# Editing a nanobody against a phage repressor protein

Target, a phage repressor protein (possibly one domain of it): MLDFRAEAVLELLVDSELALPPTPIHENLRLDGETFSKRTVHRKLGLLVEEGYAERVLNGKGYYRAAEPGYELVEE

Starting nanobody, numbered sequentially rather than by an antibody scheme: QVQLVESGGGLVQPGGSLRLSCAASGFTFSEHGMTWVRQAPGKGPEWIATILRDGSTFYDDSTKGRFTISRDNAKNTLYLQMTSLKPEDTALYYCAKLPSRNSTDPGLKKGYRGPGTQVTVSS

Modelled complex:
């Protein structure tokens, strides 16, 4: 089970349908009222990739997008 | 109903400049983050830049220094100023509205993207 911070990050990737680096992810969530740090965003992205809900893209640039299992989890 | 319409694309020679526009309607433009994305034939989408509702800007390294994202909230319009264009910048460019988790309107929680405007850089 994903915790609520990991869910927030995954939901942003799913709902955006973009490959994004951590900084705009963190800043968009912060402006929506989430209080967790950029370090937490990095950690949750790593967890999401490890669990197969997200994937790294663009060959080492640190961009992340939702993978199919991530879409399925958010859409139930 | 959210609508995003891009314009300003075209054919340009290497080293040239273009200014893309994205006209937005159907939501409170000033309260949402906006993004430019491009896609070349046979490639996946590539993030270019994001401007958040507080005016903060973030750029992909490959276009940083050549491309500038901006917005005019009074005109509900997003811009991408492109300079020093190269053939590898050839792509379909589209704008996107970023999701908002705190929206009370279910139609505004999701992101949206426009149909795009073609930019072709060739001699």
């Amino acid at each position: 089970m994903l915790d609520f911070r990991a869910e927030a990050v995954l939901e942003l990737l799913v709902d955006s349908e973009l490959a994004l680096p951590p900084t705009p992810i963190h800043e968009n969530l912060r402006l929506d009222g989430e209080t967790f740090s950029k370090r937490t965003v990095h950690r949750k992205l790593g967890l999401l990739v490890e669990e197969g809900y997200a994937e790294r893209v663009l060959n080492g640039k640190g961009y992340y997008r939702a993978a199919e299992p991530g879409y399925e989890l958010v859409e139930e | 109903q959210v609508q995003l319409v891009e314009s300003g694309g075209g054919l340009v020679q290497p080293g040239g400049s273009l200014r893309l526009s994205c006209a937005a309607s159907g939501f409170t433009f000033s309260e949402h983050g906006m993004t430019w994305v491009r896609q070349a034939p046979g490639k996946g989408p590539e993030w270019i830049a994001t401007i958040l509702r507080d005016g903060s800007t973030f750029y992909d390294d490959s276009t940083k220094g050549r491309f500038t994202i901006s917005r005019d909230n009074a005109k509900n319009t997003l811009y991408l100023q492109m300079t020093s264009l190269k053939p590898e910048d050839t792509a379909l460019y589209y704008c996107a509205k970023l999701p908002s988790r705190n929206s009370t309107d279910p139609g505004l929680k999701k992101g949206y993207r426009g149909p795009g405007t073609q930019v072709t850089v060739s001699s």

All structures and binding outcomes here are computed, and none has been measured.

## 1. Mutant E31D+L98I

What follows from shortening binder E31, which has no steady target contact, and reshaping CDR3 residue L98, which rests on target N28?

The mutant is predicted to bind better and becomes the parent sequence. D31 also lacks steady contact, I98 grazes target L12, L18 and N28, and binder P99 loses its backbone hydrogen bond to target N28. These contacts do not explain the gain.

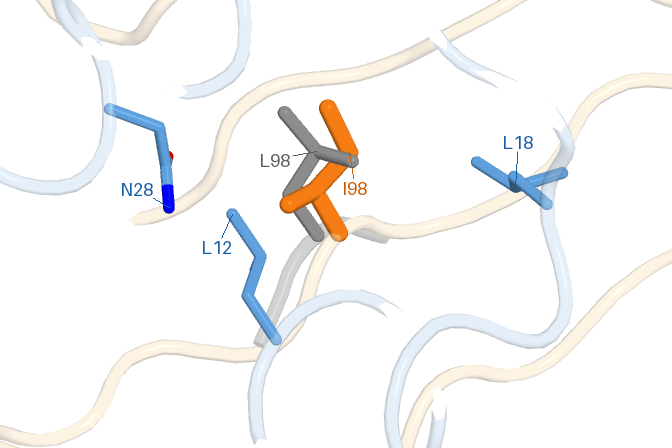
L98I near target L12, L18 and N28, with the old side chain gray, the new one orange and target residues blue. Throughout, dashed lines are the polar contacts of just the one model drawn; the discussion ignores those that don't recur across predictions.

## 2. Mutant T35R+R53Y+N102Y

In CDR1, T35 touches target L18. In CDR2, R53 hydrogen-bonds to the backbone of target L31 and forms a salt bridge with target D32, whose backbone bonds to binder N102. Can arginine and two tyrosines take over?

This mutant is predicted to bind far worse, and has no reliable pose. Lost charge pairing and a new charge beside a leucine may both contribute.

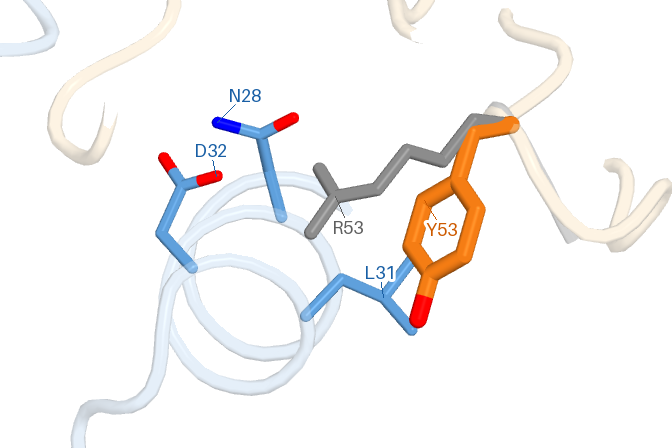
R53Y laid onto the parent's pose, near target N28, L31 and D32.

## 3. Mutant R53L+K110H

What if binder R53, which holds target L31 and D32, becomes leucine, while CDR3 residue K110, which skims target D15 and E75, becomes histidine?

The pair is expected to hurt greatly, and the binder cannot be placed with confidence. Both edits remove positive charge near acidic residues, a plausible cause.

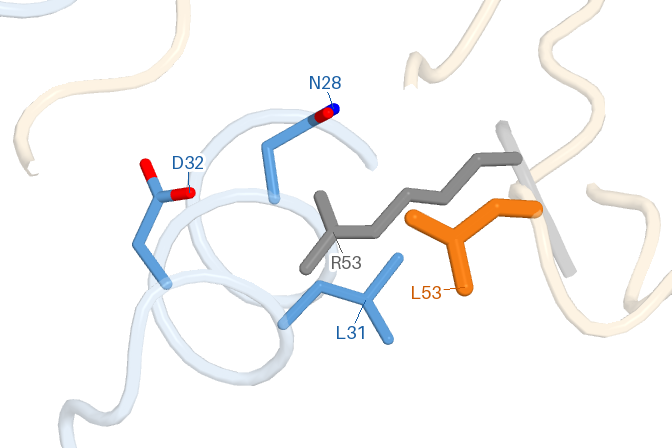
R53L with target N28, L31 and D32.

## 4. Mutant R53N+D54I+G111H

Binder R53 and D54 pair with target D32 and R30, respectively, and CDR3 residue G111 bonds backbone to backbone with target D15. How does replacing all three fare?

It scores far below the parent sequence, with no dependable pose. Neither salt bridge can survive these edits, and histidine may crowd the backbone contact.

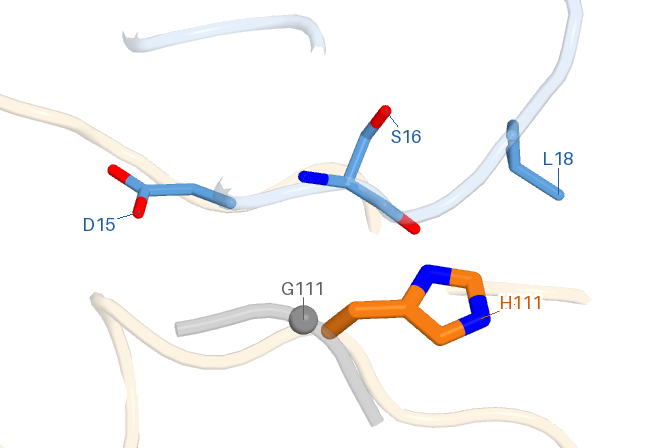
G111H with target D15, S16 and L18.

## 5. Mutant A96M+S100K+G111N

In CDR3, A96 touches target L18, S100 hydrogen-bonds to target D32, and G111 to target D15. What do larger side chains do here?

A much weaker binder is expected. M96 keeps its contact and N111 bonds to the backbone of target D15 and S16, but K100 hardly reaches target D32. Contacts elsewhere with target L12, L18 and P24 disappear, suggesting that the bulk shifts the binder.

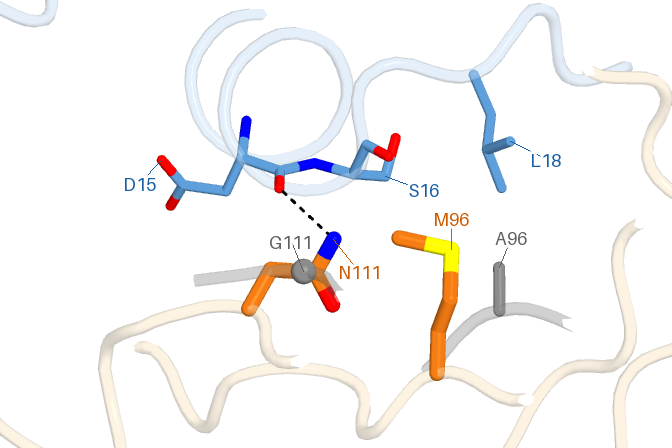
A96M+G111N with target D15, S16 and L18.

## 6. Mutant D54W+G111Q

Is there room for tryptophan at binder D54, which meets target R30 and L31, and glutamine at binder G111, which bonds to target D15?

The combination is predicted to be strongly deleterious. No trustworthy pose emerges, so a lost salt bridge and crowding are only possible explanations.

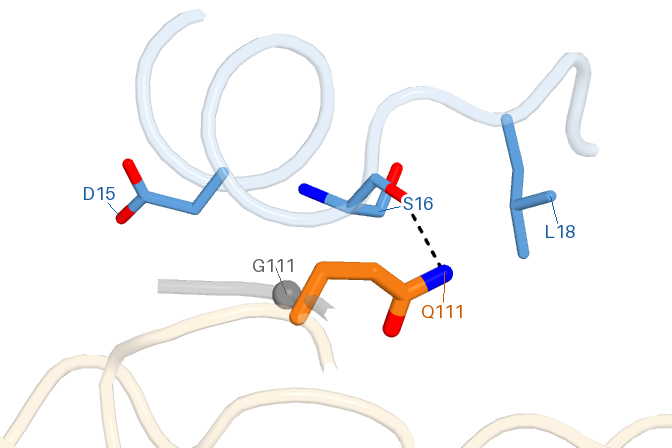
G111Q with target D15, S16 and L18.

## 7. Mutant T50V+F58L

CDR2 residue T50 rests on target P24, and its neighbor F58 covers target T23, P24 and E27. How do aliphatic replacements compare?

They are predicted to bind worse. V50 only brushes target P24, L58 loses target E27, and binder L52 leaves target N28. Leucine probably covers this helix less fully than a broad ring does, though the two edits are not separated.

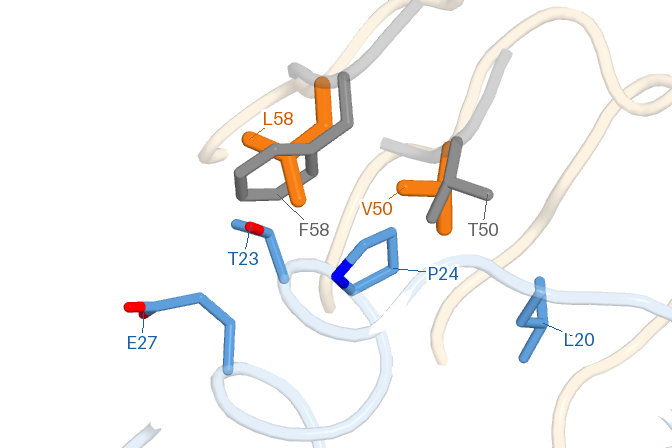
T50V+F58L with target L20, T23, P24 and E27.

## 8. Mutant P99T+G111T

Binder P99 nestles against target L12, D15 and S16, while binder G111 bonds to target D15. What does threonine bring to each?

The mutant scores far below the parent sequence. T111 keeps the backbone bond and adds others to target D15 and S16, but T99 retains only target D15. Extra hydrogen bonds may not repay the loss of proline's packing and rigidity or glycine's flexibility.

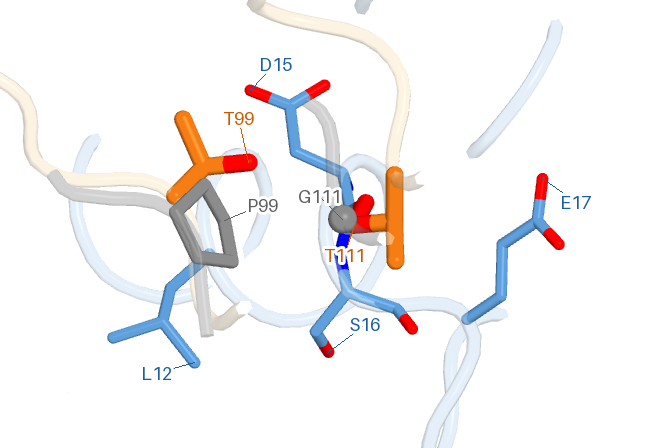
P99T+G111T with target L12, D15, S16 and E17.

## 9. Mutant T35F+K109R

What happens when binder T35, against target L18, becomes aromatic, and CDR3 residue K109, just reaching target D15, becomes arginine?

These edits are expected to hurt. F35 reaches both target L18 and L20, and R109 remains marginal. However, binder R53 loses its salt bridge, and binder T50 and L52 lose packing, so the ring may push CDR2 out of position.

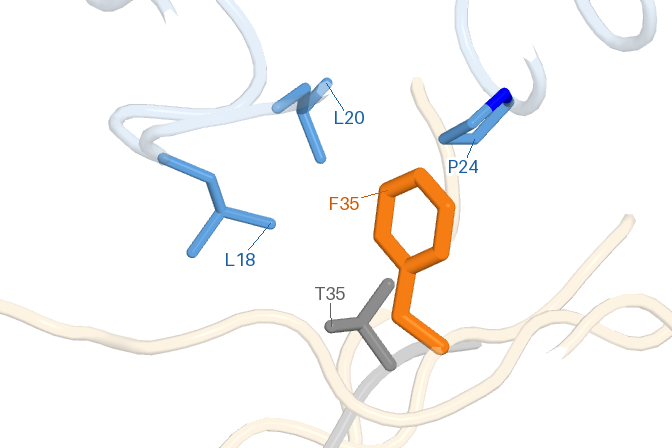
T35F with target L18, L20 and P24.

## 10. Mutant L52A+S100Y+R101H

CDR2 residue L52 lies on target E27, N28 and L31. Binder S100 and R101 hydrogen-bond to target D32, and R101 also pairs with target E11 and E34. What comes of trimming the leucine and giving the others rings?

Predicted binding is far worse, and the pose is uncertain. Alanine likely leaves a gap, and mostly uncharged histidine is a poor partner for glutamates.

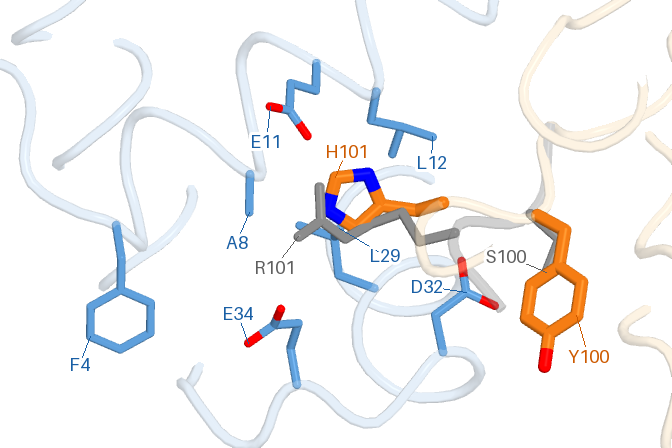
S100Y+R101H with target residues including A8, E11, D32 and E34.

## 11. Mutant T50E+L52Y+R53D

Binder T50, L52 and R53 line the target helix from P24 to D32. Do two acids and a tyrosine suit this surface?

The result is expected to be a far weaker binder, without a settled pose. D53 may repel target D32, while E50 would bring a charge against the nonpolar target P24.

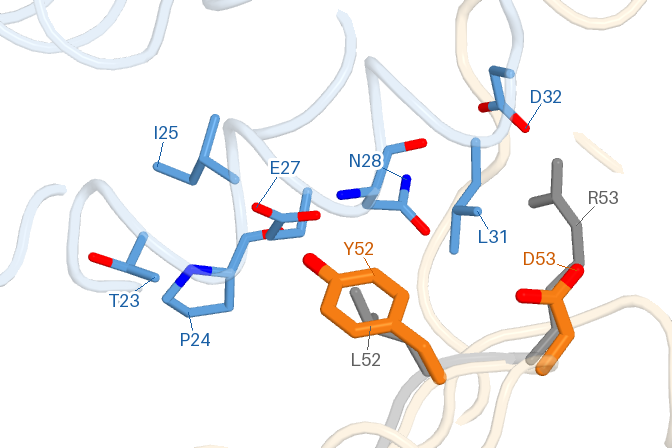
L52Y+R53D laid onto the parent's pose, near target P24, E27, N28, L31 and D32.

## 12. Mutant L52S+K110R

Binder L52 sits on target E27, N28 and L31, whereas binder K110 only grazes target D15 and E75. How do serine and arginine perform?

Together they are predicted to be highly deleterious. R110 gains a salt bridge with target E17, but S52 keeps only a faint touch on target L31, and binder T35, T50 and D60 lose packing. The new charge pair apparently cannot offset these losses.

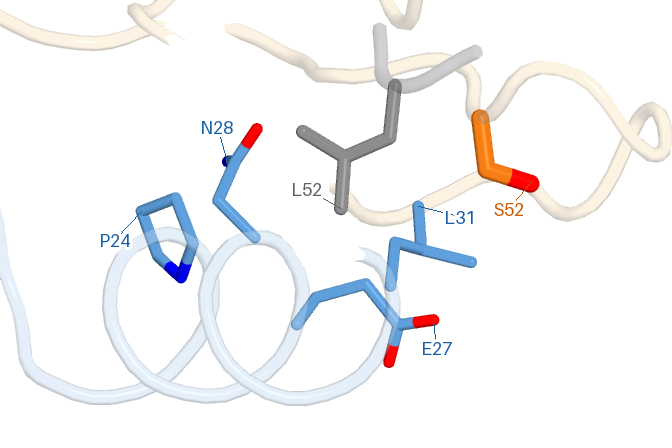
L52S with target P24, E27, N28 and L31.

## 13. Mutant I98V+N102T+G111M

In CDR3, I98 skims target L12, L18 and N28, while N102 and G111 bond to the target backbone at D32 and D15. What if the first two shrink and the glycine grows?

The mutant scores below the parent sequence. Both hydrogen bonds vanish, M111 rests on target S16, and V98 grazes only target N28. Methionine may hold the two backbones apart.

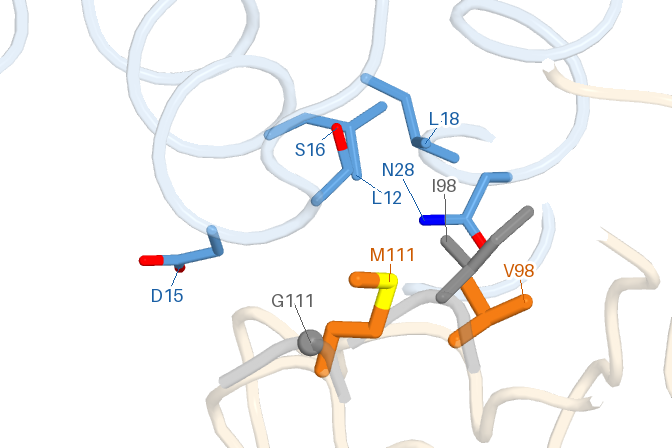
I98V+G111M with target L12, D15, S16, L18 and N28.

## 14. Mutant L52W+F58Y

Binder L52 and F58 together cover target T23, P24, E27, N28 and L31. How does this helix receive larger aromatic side chains?

The mutant is predicted to bind far worse, with no convincing placement. Tryptophan may be too large for the leucine's site, although tyrosine's hydroxyl could also contribute.

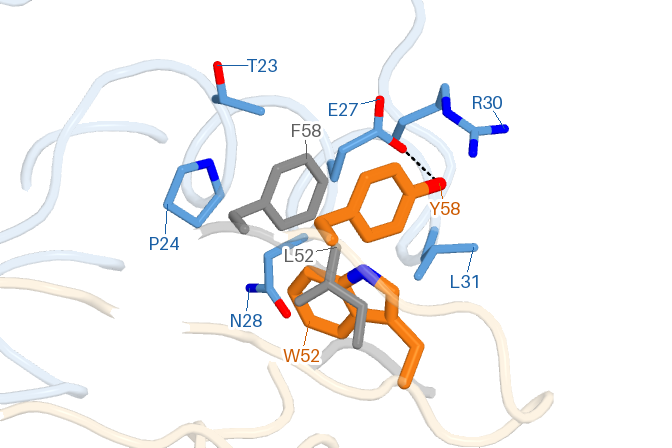
L52W+F58Y with target T23, P24, E27, N28, R30 and L31.

## 15. Mutant D54Y+K110N

What is the effect of neutralizing binder D54, which pairs with target R30, and binder K110, which lies loosely by target D15 and E75?

It is expected to hurt badly, and the pose is unresolved. As with the earlier edits of D54, losing the salt bridge is a plausible cause.

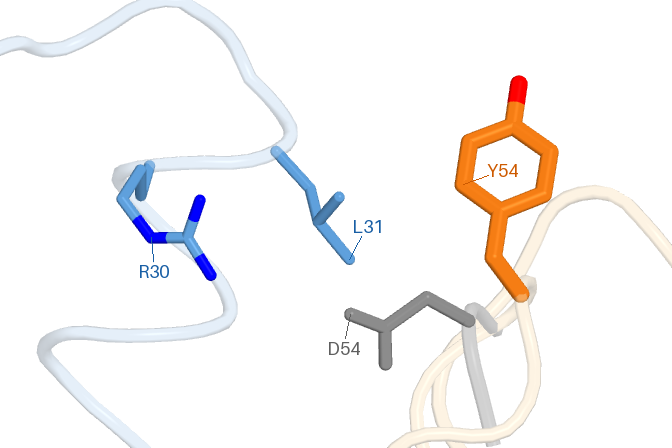
D54Y with target R30 and L31.

## 16. Mutant R101K+N102G

Binder R101 contacts target A8, E11, D32 and E34, and binder N102 bonds to the backbone of target D32. What do lysine and glycine make of this site?

A stronger binder is expected, and both edits enter the parent sequence. K101 keeps the salt bridge to target E11 and its backbone bond to target D32, but loses target A8 and E34. G102 scarcely meets the target. The contacts do not account for the gain, though glycine might relax the loop.

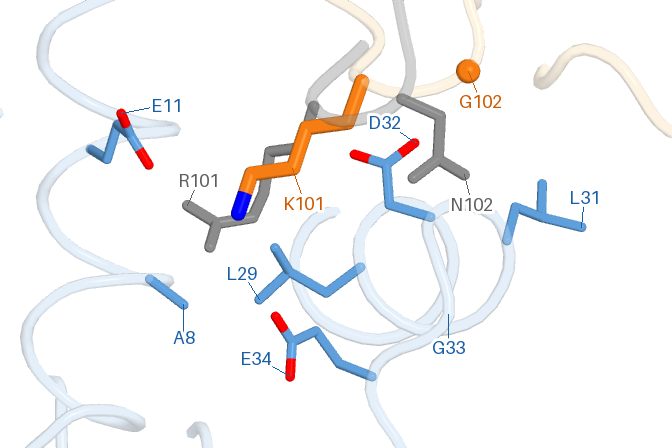
R101K+N102G with target residues including A8, E11, D32 and E34.

## 17. Mutant G102R+G111N

Binder G102 brushes target D32, and binder G111 bonds to target D15. What if both glycines acquire side chains?

The edits are predicted to be deleterious. R102 forms no salt bridge, N111 trades the backbone bond for a slight touch on target E17, and binder D54 loses its pairing with target R30. The loop may fit better with glycine's compactness.

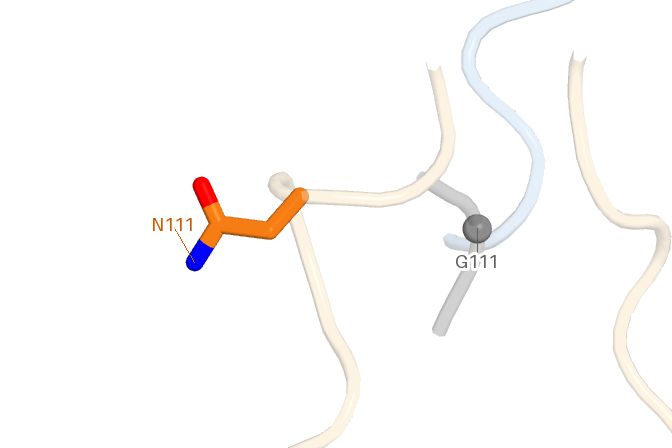
G111N with the old binder laid onto the new pose, and no target residue close enough to draw.

## 18. Mutant I98L+S103A+K109S

In CDR3, I98 lightly meets target L12, L18 and N28, S103 has no steady contact, and K109 grazes target D15. How does restoring leucine and trimming the other two turn out?

The mutant scores above the parent sequence and replaces it. L98 skims target S16, L18, L20 and N28, while A103 and S109 have no steady contact. In the binder framework, E46 gains target L58, and W47 gains target P24 and a backbone bond to target Y63, although binder F58 leaves target P24. The benefit may be indirect, through how the binder sits.

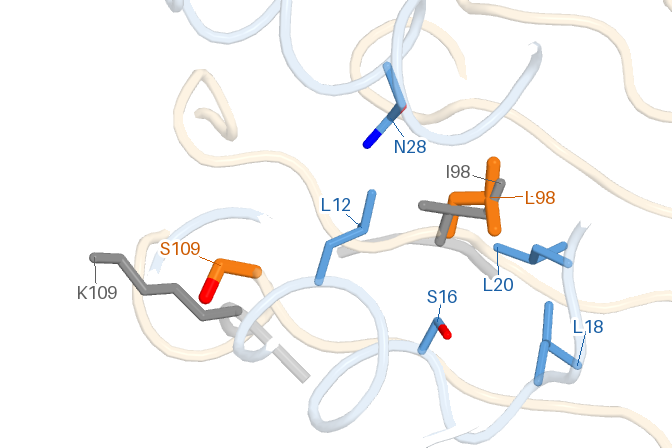
I98L+K109S with target L12, S16, L18, L20 and N28.

## 19. Mutant L52F+F58K+K101H

Binder L52 touches target E27, N28 and L31, binder F58 covers target T23 and E27, and binder K101 pairs with target E11. What follows from redistributing rings and charge among them?

Much worse binding is predicted. F52 adds target P24, but K58 keeps only target T23 and H101 loses the salt bridge. Those losses probably outweigh the added packing.

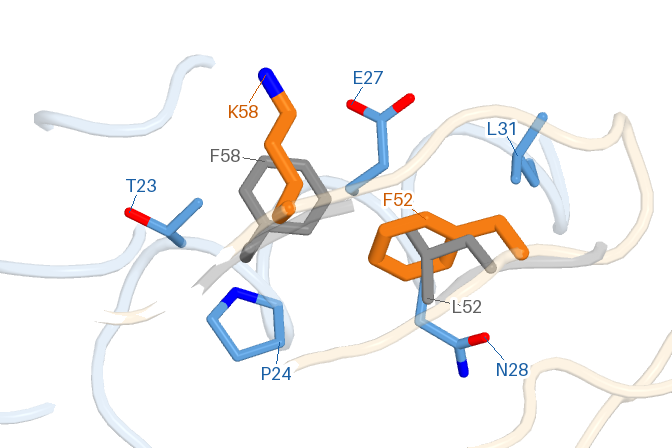
L52F+F58K with target T23, P24, E27, N28 and L31.

## The final design and what the target favors

Mutant 18 is the best design overall: QVQLVESGGGLVQPGGSLRLSCAASGFTFSDHGMTWVRQAPGKGPEWIATILRDGSTFYDDSTKGRFTISRDNAKNTLYLQMTSLKPEDTALYYCAKLPSKGATDPGLSKGYRGPGTQVTVSS

It carries E31D+R101K+N102G+S103A+K109S, with position 98 back at leucine. It is predicted to bind far better than the starting nanobody, with moderate confidence in the modelled interface.

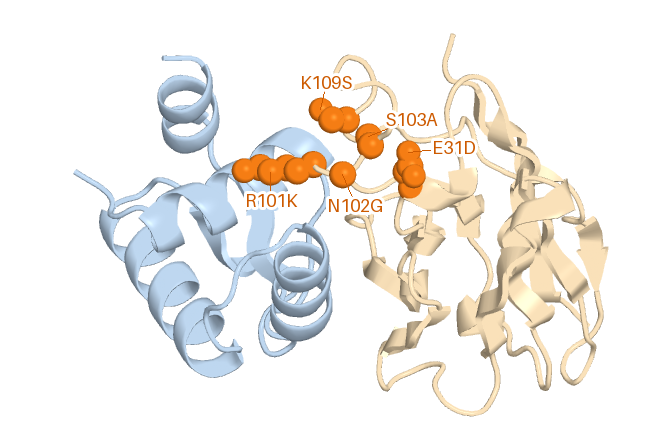
The final complex, with the target pale blue, the binder pale orange and side chains that differ from the start as orange spheres.

Because every mutant combines edits, lessons about single positions are inferences. In CDR2, the predictions favor small T50, aliphatic L52 and aromatic F58 along the target helix, with positive R53 and negative D54 facing target D32 and R30. Binder framework residues E46, W47 and D60, never edited, extend the interface to target K61 and Y63.

In CDR3, they favor P99 against target L12, D15 and S16, a positive residue at 101 for target E11, and glycine at 111 beside the backbone of target D15. Small side chains appear to suit binder positions 35 and 96, by target L18, as well as binder positions 102, 103 and 109.

The predictions argue against removing the CDR2 charges, resizing binder L52 or giving binder G111 a side chain, even when the replacement makes a new contact.